Side-chain preferences of a minibinder against an actinomycete F420-dependent protein

The target is an F420-dependent protein from Actinomycetes. Its site comprises a helical stretch of surface with neighbouring strands and loops, and the binder is a helical miniprotein of 64 residues.

Target sequence: MPELAEAEARRRFTAARVARLATVGPKGRPHQVPVVFAAHTAAGADRLVTAVDHKPKTTTRLKRLGNIAAHPPVCLLADAYDENWDHLWWVRADGEARILWPDAADPAVRQAYESAVGLLRAKYPQYRDRPPAGPVITVTVRRWTGWEARAPVRGD

Starting binder sequence: SNVLTENQRSFFSWLKKQADKLKDEDKKKKAQKLLEQLIEIAYQPGDFADEEFEEKVDAIEKTI

Backbone model:
């Protein structure tokens, strides 16, 4: 099964609407949640931004923040399942996370926060009605990896 | 070895602001107490690689 080129993995990940964010806690316990996200490039690096919802009904919001605070390395996965297994694929971003706080004193951090919110609102209509108001996770992507079940060469 | 990272300092500062904003005085006191305990655990030698840290984070989330 062919491994995707890094540029193709990046392209496919960037086009995805949902990914799964993996974080690791101080005890080494894995944690995973679905997230929506936006991709951009800043300072020559690929980045992903995702908002932590401002009104969680579960215990998962602070856990990912506490995990990232203790252990910045994170992983995001997007994939497709199809009953025709020739159509299976996944793409993964490996990187390091930082948290952009909405009320940060540093103007540069506040600008980065507002830029990330703007990217998310541009990609997801739900955020245009109710902009995110909580922290934003920004991931500097170090590596894009992908795989697909088949890569037939048409016109062989 | 007992030094908080920049990420941890930022996280605890943000939690304090969330706790201080609570209007319910019982919930505010509870969240502030839990945060003090969480910070105490984070300062322990050998870090906070036990269940108590995670339990405090979960308890704070349910309170704020």
């Amino acid at each position: 099964m062919p491994e995707l080129a890094e540029a193709e993995a990046r392209r496919r990940f960037t086009a995805a609407r949902v990914a799964r964010l993996a974080t690791v806690g101080p005890k080494g316990r894995p944690h995973q949640v679905p997230v929506v996200f936006a991709a951009h490039t800043a300072a020559g690096a690929d980045r992903l931004v995702t908002a932590v919802d401002h009104k969680p009904k579960t215990t998962t919001r602070l856990k990912r923040l506490g995990n990232i605070a203790a252990h910045p390395p994170v992983c995001l996965l997007a994939d497709a399942y199809d009953e025709n297994w020739d159509h299976l694929w996944w793409v993964r971003a490996d990187g390091e996370a930082r948290i952009l706080w909405p009320d940060a004193a540093d103007p540069a951090v506040r600008q980065a926060y507002e830029s990330a919110v703007g990217l998310l609102r541009a990609k997801y209509p739900q955020y245009r009605d109710r902009p995110p108001a909580g922290p934003v996770i920004t991931v500097t992507v170090r590596r894009w990896t992908g795989w697909e079940a088949r890569a037939p060469v048409r016109g062989d | 070895s007992n030094v908080l990272t920049e990420n941890q300092r930022s996280f605890f500062s943000w939690l304090k602001k969330q706790a201080d904003k609570l209007k319910d005085e019982d919930k505010k006191k509870k969240a502030q107490k839990l945060l003090e305990q969480l910070i105490e655990i984070a300062y322990q030698p050998g870090d906070f690689a036990d269940e108590e840290f995670e339990e405090k984070v979960d308890a704070i989330e349910k309170t704020i």

The helical part of the site lies between target Thr59 and Ala70, bordered by the segments Pro26 to Arg29 and Arg98 to Asp103 and by Pro135. The binder faces it with its first and third helices and the loop before the third. All structures are models, and every effect on binding is calculated rather than measured. Each mutant is built on, and compared with, the best design so far, called the parent.

1. Ser10→Glu outperforms the starting design in silico and becomes the parent. Serine at this first-helix position rests against target Trp101. Glutamate keeps that contact and adds a hydrogen bond to the same residue, probably because its longer side chain brings a good acceptor within reach of the indole NH.

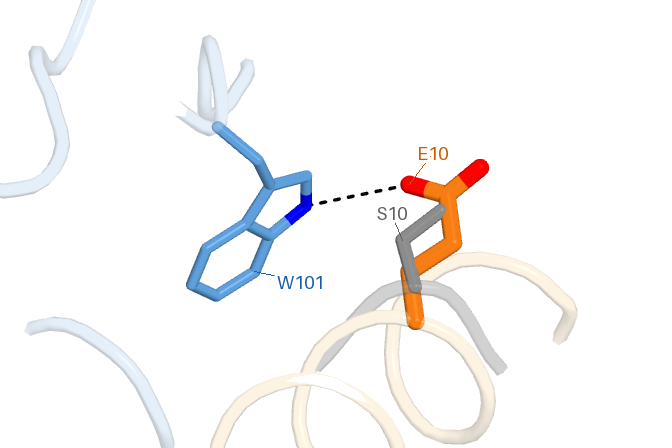
Ser10→Glu beside target Trp101, with the old side chain in gray, the new one in orange and the target in blue. The close-ups each come from a single predicted structure, whose polar contacts are dashed; only those that persist from model to model count as bonds in the text.

2. Phe11→Ser/Asp50→Val/Ile60→Phe underperforms by a wide margin and is discarded. In the parent, Phe11 lies against target Leu65, Gly66, Ala69 and Trp101, loop residue Asp50 hydrogen-bonds to the target backbone from Lys27 to Arg29, and Ile60 in the third helix touches target Leu62. The mutant cannot be placed reliably on the target. Losing either the aromatic ring or the hydrogen bonds could contribute.

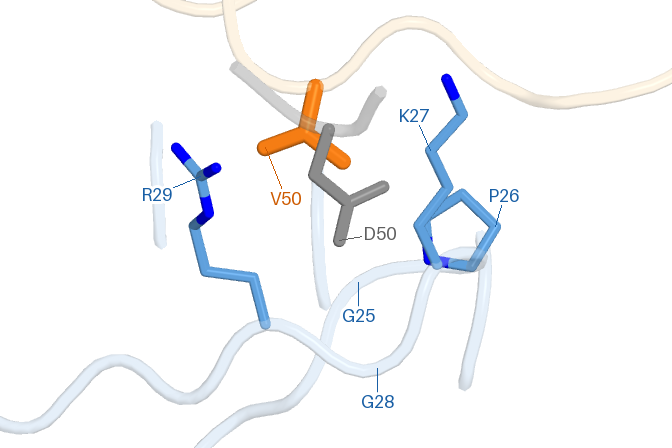
Asp50→Val with target residues Gly25 to Arg29.

3. With Val57→Leu, the binder outperforms its parent in silico, and the mutation is kept. Both side chains reach from the third helix to target Leu62, but leucine, larger by one carbon, may fit this hydrophobic contact more closely. Binder Glu54 also gains a salt bridge to target Lys63.

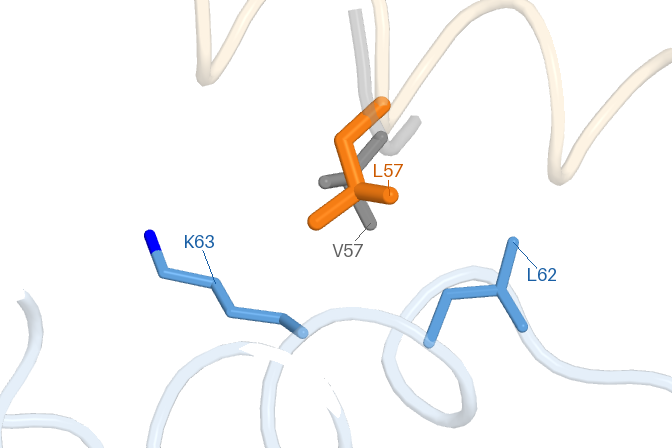
Val57→Leu with target Leu62 and Lys63.

4. Trp14→Val underperforms and is not retained. In the first helix, the tryptophan spans target Leu62, Leu65, Trp101 and Pro135, whereas valine reaches only Trp101. Binder Lys17 also loses its salt bridge to target Asp103, and binder Ile60 its contact with target Leu62. A small branched side chain appears unable to cover the surface that the indole does.

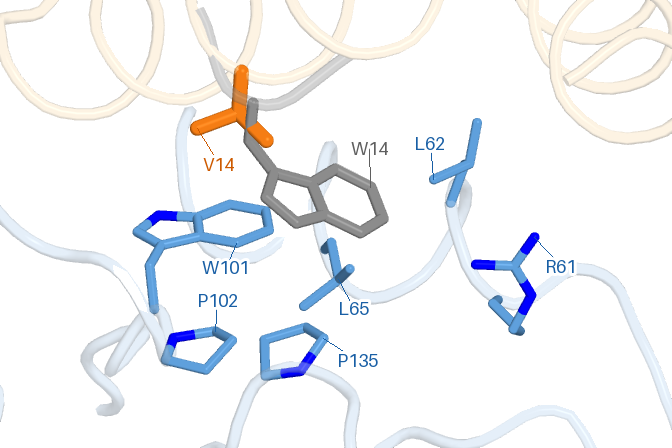
Trp14→Val among target Leu62, Leu65, Trp101 and Pro135.

5. The mutant Glu10→Phe/Asp58→Leu/Glu61→Ser greatly underperforms the parent. Phe10 still touches target Trp101 but cannot form the hydrogen bond, and position 58, in the third helix, only grazes target Thr59 in either form. Ser61 keeps a contact with target Leu62 while giving up the glutamate's salt bridge to Arg61 and its hydrogen bonds to the target backbone. These polar losses plausibly outweigh a new contact between binder Leu57 and target Lys63.

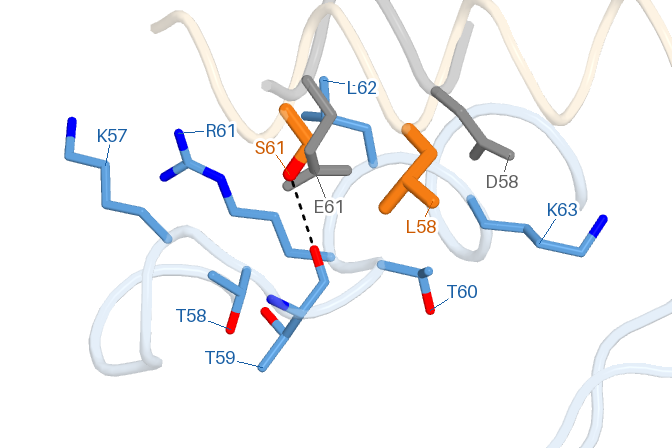
Glu61→Ser and Asp58→Leu along target residues Lys57 to Lys63.

6. Phe11→Ile underperforms severely in silico. The parent's ring lies over target Leu65, Gly66 and Trp101, and the mutant yields no dependable model of the complex. Hydrophobicity alone therefore seems insufficient. Glycine leaves a shallow opening on a helix surface, which a flat ring probably covers better than a β-branched side chain can.

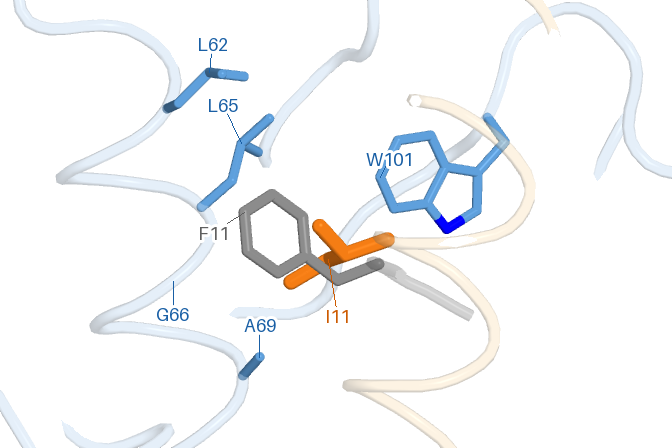
Phe11→Ile with target Leu65, Gly66, Ala69 and Trp101.

7. Made alone, Glu61→Ser underperforms the parent. Near the end of the third helix, serine still touches target Leu62 and finds a hydrogen bond to the backbone of Thr58, but the salt bridge to target Arg61 and the backbone bonds to Arg61 and Leu62 are gone. The deficit is smaller than in mutant 5, suggesting that the other mutations there carry a cost of their own.

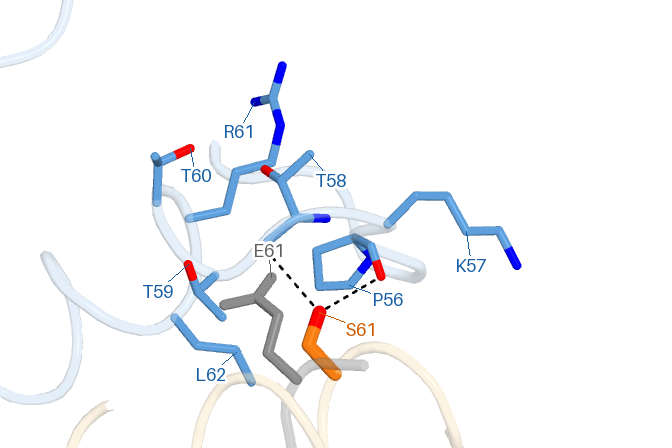
Glu61→Ser along target residues Pro56 to Leu62.

8. Phe11→Gln/Trp14→Ile/Asp58→Gln underperforms heavily. It removes both aromatic residues that cover the target surface around Leu62, Leu65 and Trp101, along with an aspartate that scarcely reaches target Thr59. Its position on the target is too uncertain for new contacts to be assigned, although the result agrees with the single mutations at positions 11 and 14.

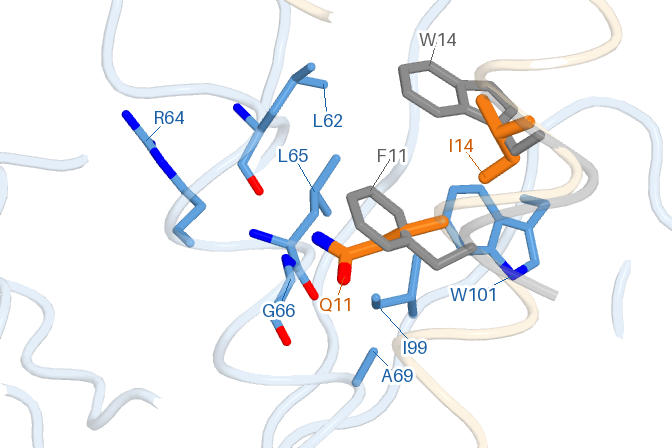
Trp14→Ile and Phe11→Gln, with the mutant laid onto the parent's pose, near target Leu62, Leu65, Gly66 and Trp101.

9. Trp14→Ile by itself underperforms by a large margin in silico. Like valine, isoleucine retains target Trp101 but loses Leu62, Leu65 and Pro135, and the same contacts of binder Lys17 and Ile60 disappear. This supports a need for a broad side chain here, though the contacts do not explain why isoleucine fares worse than valine.

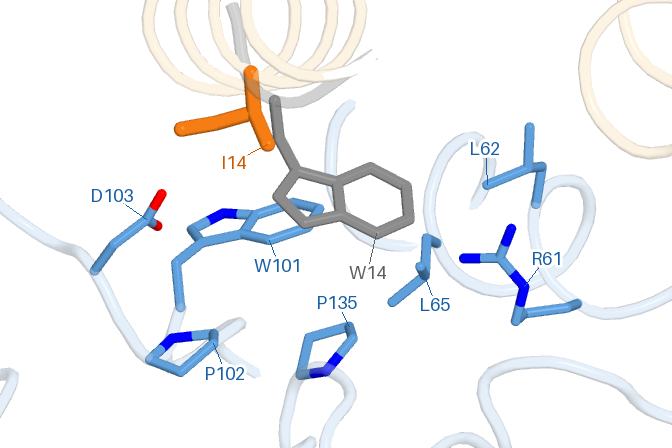
Trp14→Ile with target Leu62, Leu65, Trp101, Asp103 and Pro135.

10. Asn7→Gln outperforms the parent in silico and is carried forward. Early in the first helix, asparagine touches only target Ala69. Glutamine also contacts target Arg98 and hydrogen-bonds to the backbone of Ala97 and Ile99. The extra methylene apparently lets the same amide group reach the polar main chain of the target's strand.

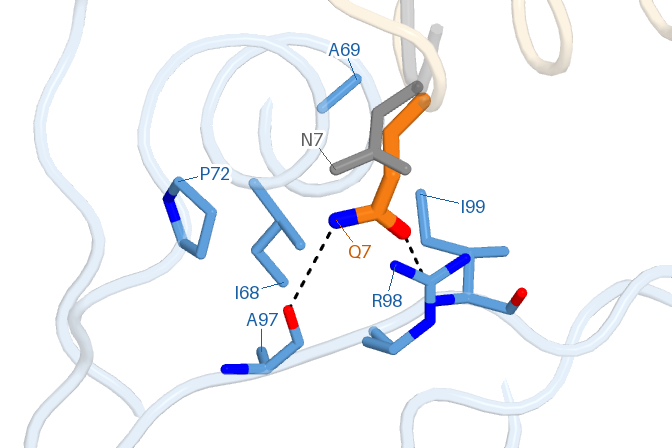
Asn7→Gln with target Ala69, Ala97, Arg98 and Ile99.

11. Asp50→Ser performs about as well as the parent, which stays unchanged. The loop aspartate touches target Lys27 and forms a salt bridge with Arg29. Serine loses the bridge but lies against target Pro26 and Lys27, and binder Glu54 also gains a contact with that proline. Either the charge pair contributes little or the new packing offsets its loss.

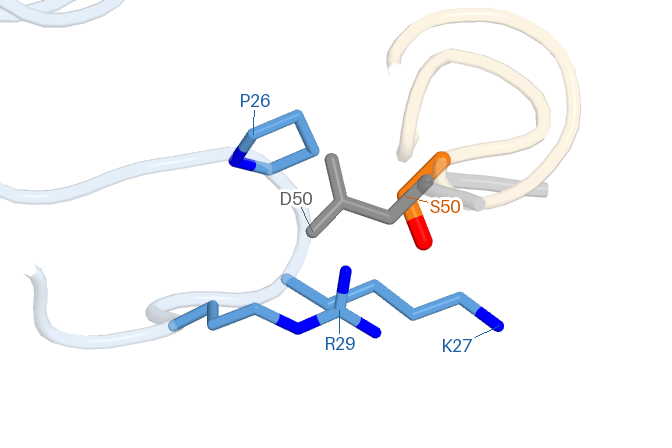
Asp50→Ser with target Pro26, Lys27 and Arg29.

12. Phe12→Leu/Asp50→Ser/Ile60→Phe roughly matches the parent and is not adopted. Position 12, in the first helix, has no persistent target contact before or after. Ser50 only brushes target Pro26, and Phe60 meets target Leu62 as isoleucine does. Nearer the binder's N terminus, contacts with the target around Ala69 and Ile99 are rearranged, with no evident net benefit.

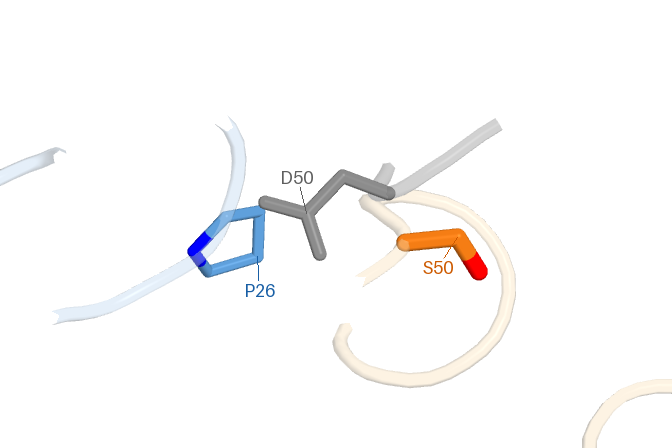
Asp50→Ser near target Pro26, with the parent laid onto the mutant's pose.

13. The Gln7→Tyr mutant strongly underperforms in silico. Tyrosine lies against target Ala69, Pro72 and Arg98 and hydrogen-bonds to the arginine, but it loses glutamine's bonds to the backbone of target Ala97 and Ile99. Those bonds seem more valuable than the added packing, and the rigid ring may also be awkward to accommodate.

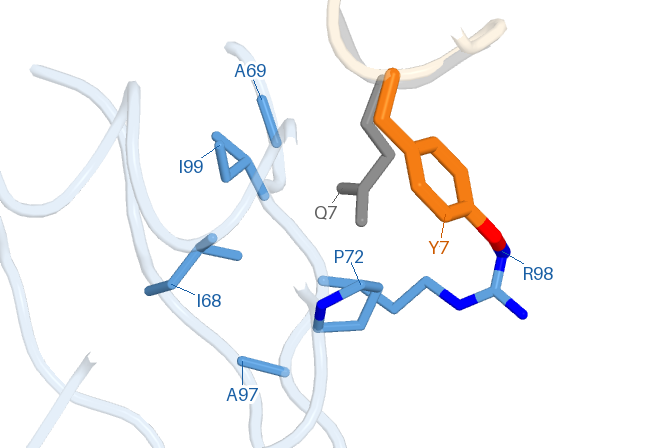
Gln7→Tyr with target Ala69, Pro72 and Ala97 to Ile99.

14. Phe11→Tyr/Asp50→Ala/Glu54→Phe underperforms the parent. Tyr11 preserves much of the phenylalanine's packing and adds a hydrogen bond to the backbone of target Leu62. Ala50 in the loop and Phe54 in the third helix both touch target Pro26, but the acids' salt bridges to target Arg29 and Lys63 are lost. Removing both negative charges beside these basic residues is a plausible cause, although an effect of the tyrosine cannot be separated out.

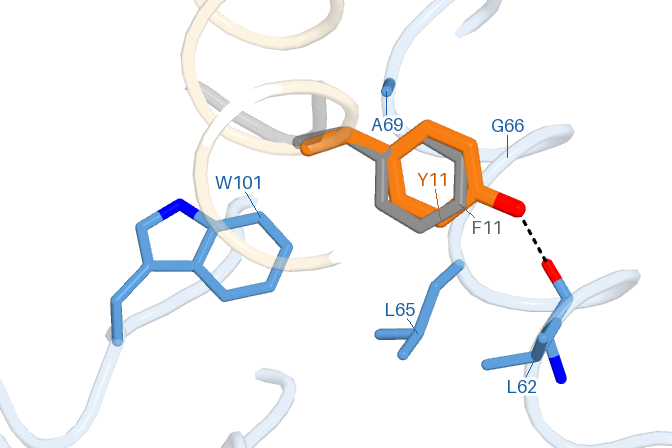
Phe11→Tyr with target Leu62, Leu65, Gly66, Ala69 and Trp101.

15. Glu51→Arg leaves computed performance essentially unchanged, and glutamate is kept. At the start of the third helix, the glutamate makes only a glancing contact with target Arg29, and arginine makes no lasting one. In this parent there appears to be little for a charge reversal to disrupt.

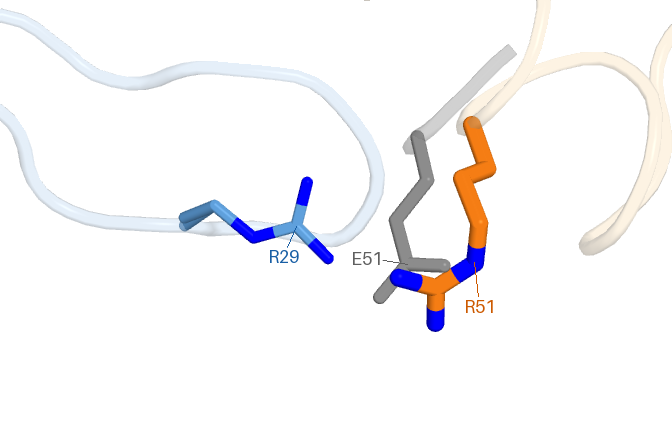
Glu51→Arg near target Arg29.

16. Glu61→Asp is on a par with the parent and does not replace it. The shorter acid keeps the salt bridge to target Arg61 and the packing against Arg61 and Leu62, while losing a backbone hydrogen bond and the contact with target Thr59. Elsewhere, binder Asp50 gains hydrogen bonds to the target backbone as some other contacts lapse. Set against the serine mutant, this suggests that the carboxylate matters more than side-chain length.

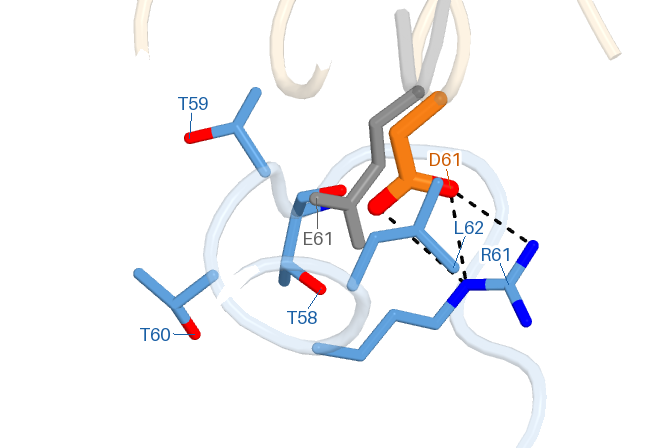
Glu61→Asp along target residues Thr58 to Leu62.

17. Asp47→Gly/Asp50→Ser/Ile60→Phe outperforms the parent in silico, and all three mutations are retained. In the loop, Gly47 gives up a marginal contact with target Lys27, and Ser50 the salt bridge to target Arg29. Phe60 remains against target Leu62, while binder Phe48 gains a contact with target Gly66, and binder Gln7 with target Ile99. Glycine may let the loop settle differently, since mutant 12 shares the other two mutations without benefit. That mutant also carries Phe12→Leu, however, so the glycine's effect is not isolated.

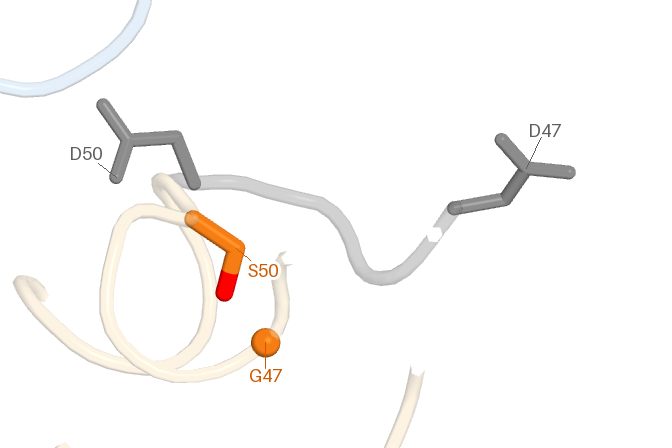
Asp50→Ser and Asp47→Gly, with the previous parent laid onto the mutant's pose.

18. Ala49→Leu underperforms the new parent. The loop alanine sits just within reach of target Pro26 and Ala70. Leucine rests against target Ala70, but binder Glu51 loses its contact with target Pro26, and binder Asp58 its salt bridge to target Lys63. The added bulk may displace the loop and the helix that follows it.

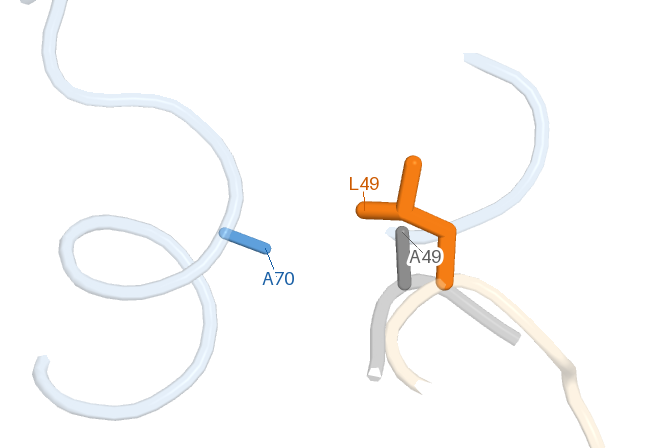
Ala49→Leu beside target Ala70.

19. With Gln7→Lys, the design underperforms in silico. Glutamine touches target Ile99 and hydrogen-bonds to its backbone, whereas lysine finds no stable partner. Binder Gln8 also parts from target Ala69, and binder Phe48 from target Gly66. Unlike an amide, the lysine side chain cannot accept a hydrogen bond, and its charge may be unwelcome near target Arg98.

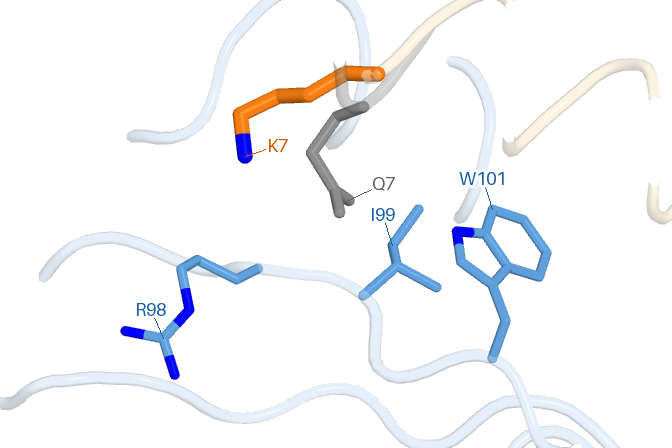
Gln7→Lys with target Arg98, Ile99 and Trp101.

The best design overall is mutant 17, which carries Asn7→Gln/Ser10→Glu/Asp47→Gly/Asp50→Ser/Val57→Leu/Ile60→Phe and greatly outperforms the starting design in silico.

Final binder sequence: SNVLTEQQREFFSWLKKQADKLKDEDKKKKAQKLLEQLIEIAYQPGGFASEEFEEKLDAFEKTI

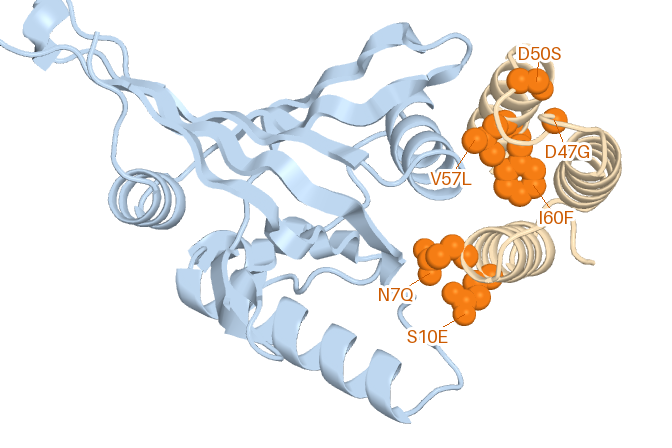
The final complex, with the target in pale blue, the binder in pale orange and the side chains that differ from the start as orange spheres.

The predictions favor a binder that covers the target's hydrophobic surface at Leu62, Leu65, Gly66, Trp101 and Pro135 with broad aromatic side chains, namely Phe11 and Trp14. Binder Leu15, Leu57 and Phe60 complete the packing around target Leu62. Leucine is preferred to valine at position 57, while both isoleucine and phenylalanine appear acceptable at 60.

Around this centre, the models favor polar side chains of suitable reach: glutamine at position 7 for the backbone of target Ile99, glutamate at 10 for target Trp101, and either acid at 61 beside target Arg61 and Leu62. In the final model, binder Glu61 hydrogen-bonds to the backbone of those two residues, and the salt bridges come from binder Glu51, Glu54 and Asp58, which face target Lys27, Arg29 and Lys63. Not every acid appears essential, since those at 50 and 51 can each be replaced in an earlier parent with little effect. The favored loop has small residues at 47, 49 and 50, around a Phe48 that lies on the target helix.

Predicted binding suffers with small or β-branched residues at positions 11 and 14, tyrosine or lysine at 7, serine at 61 and leucine at 49. These are the substitutions to avoid, even where they bring a new contact.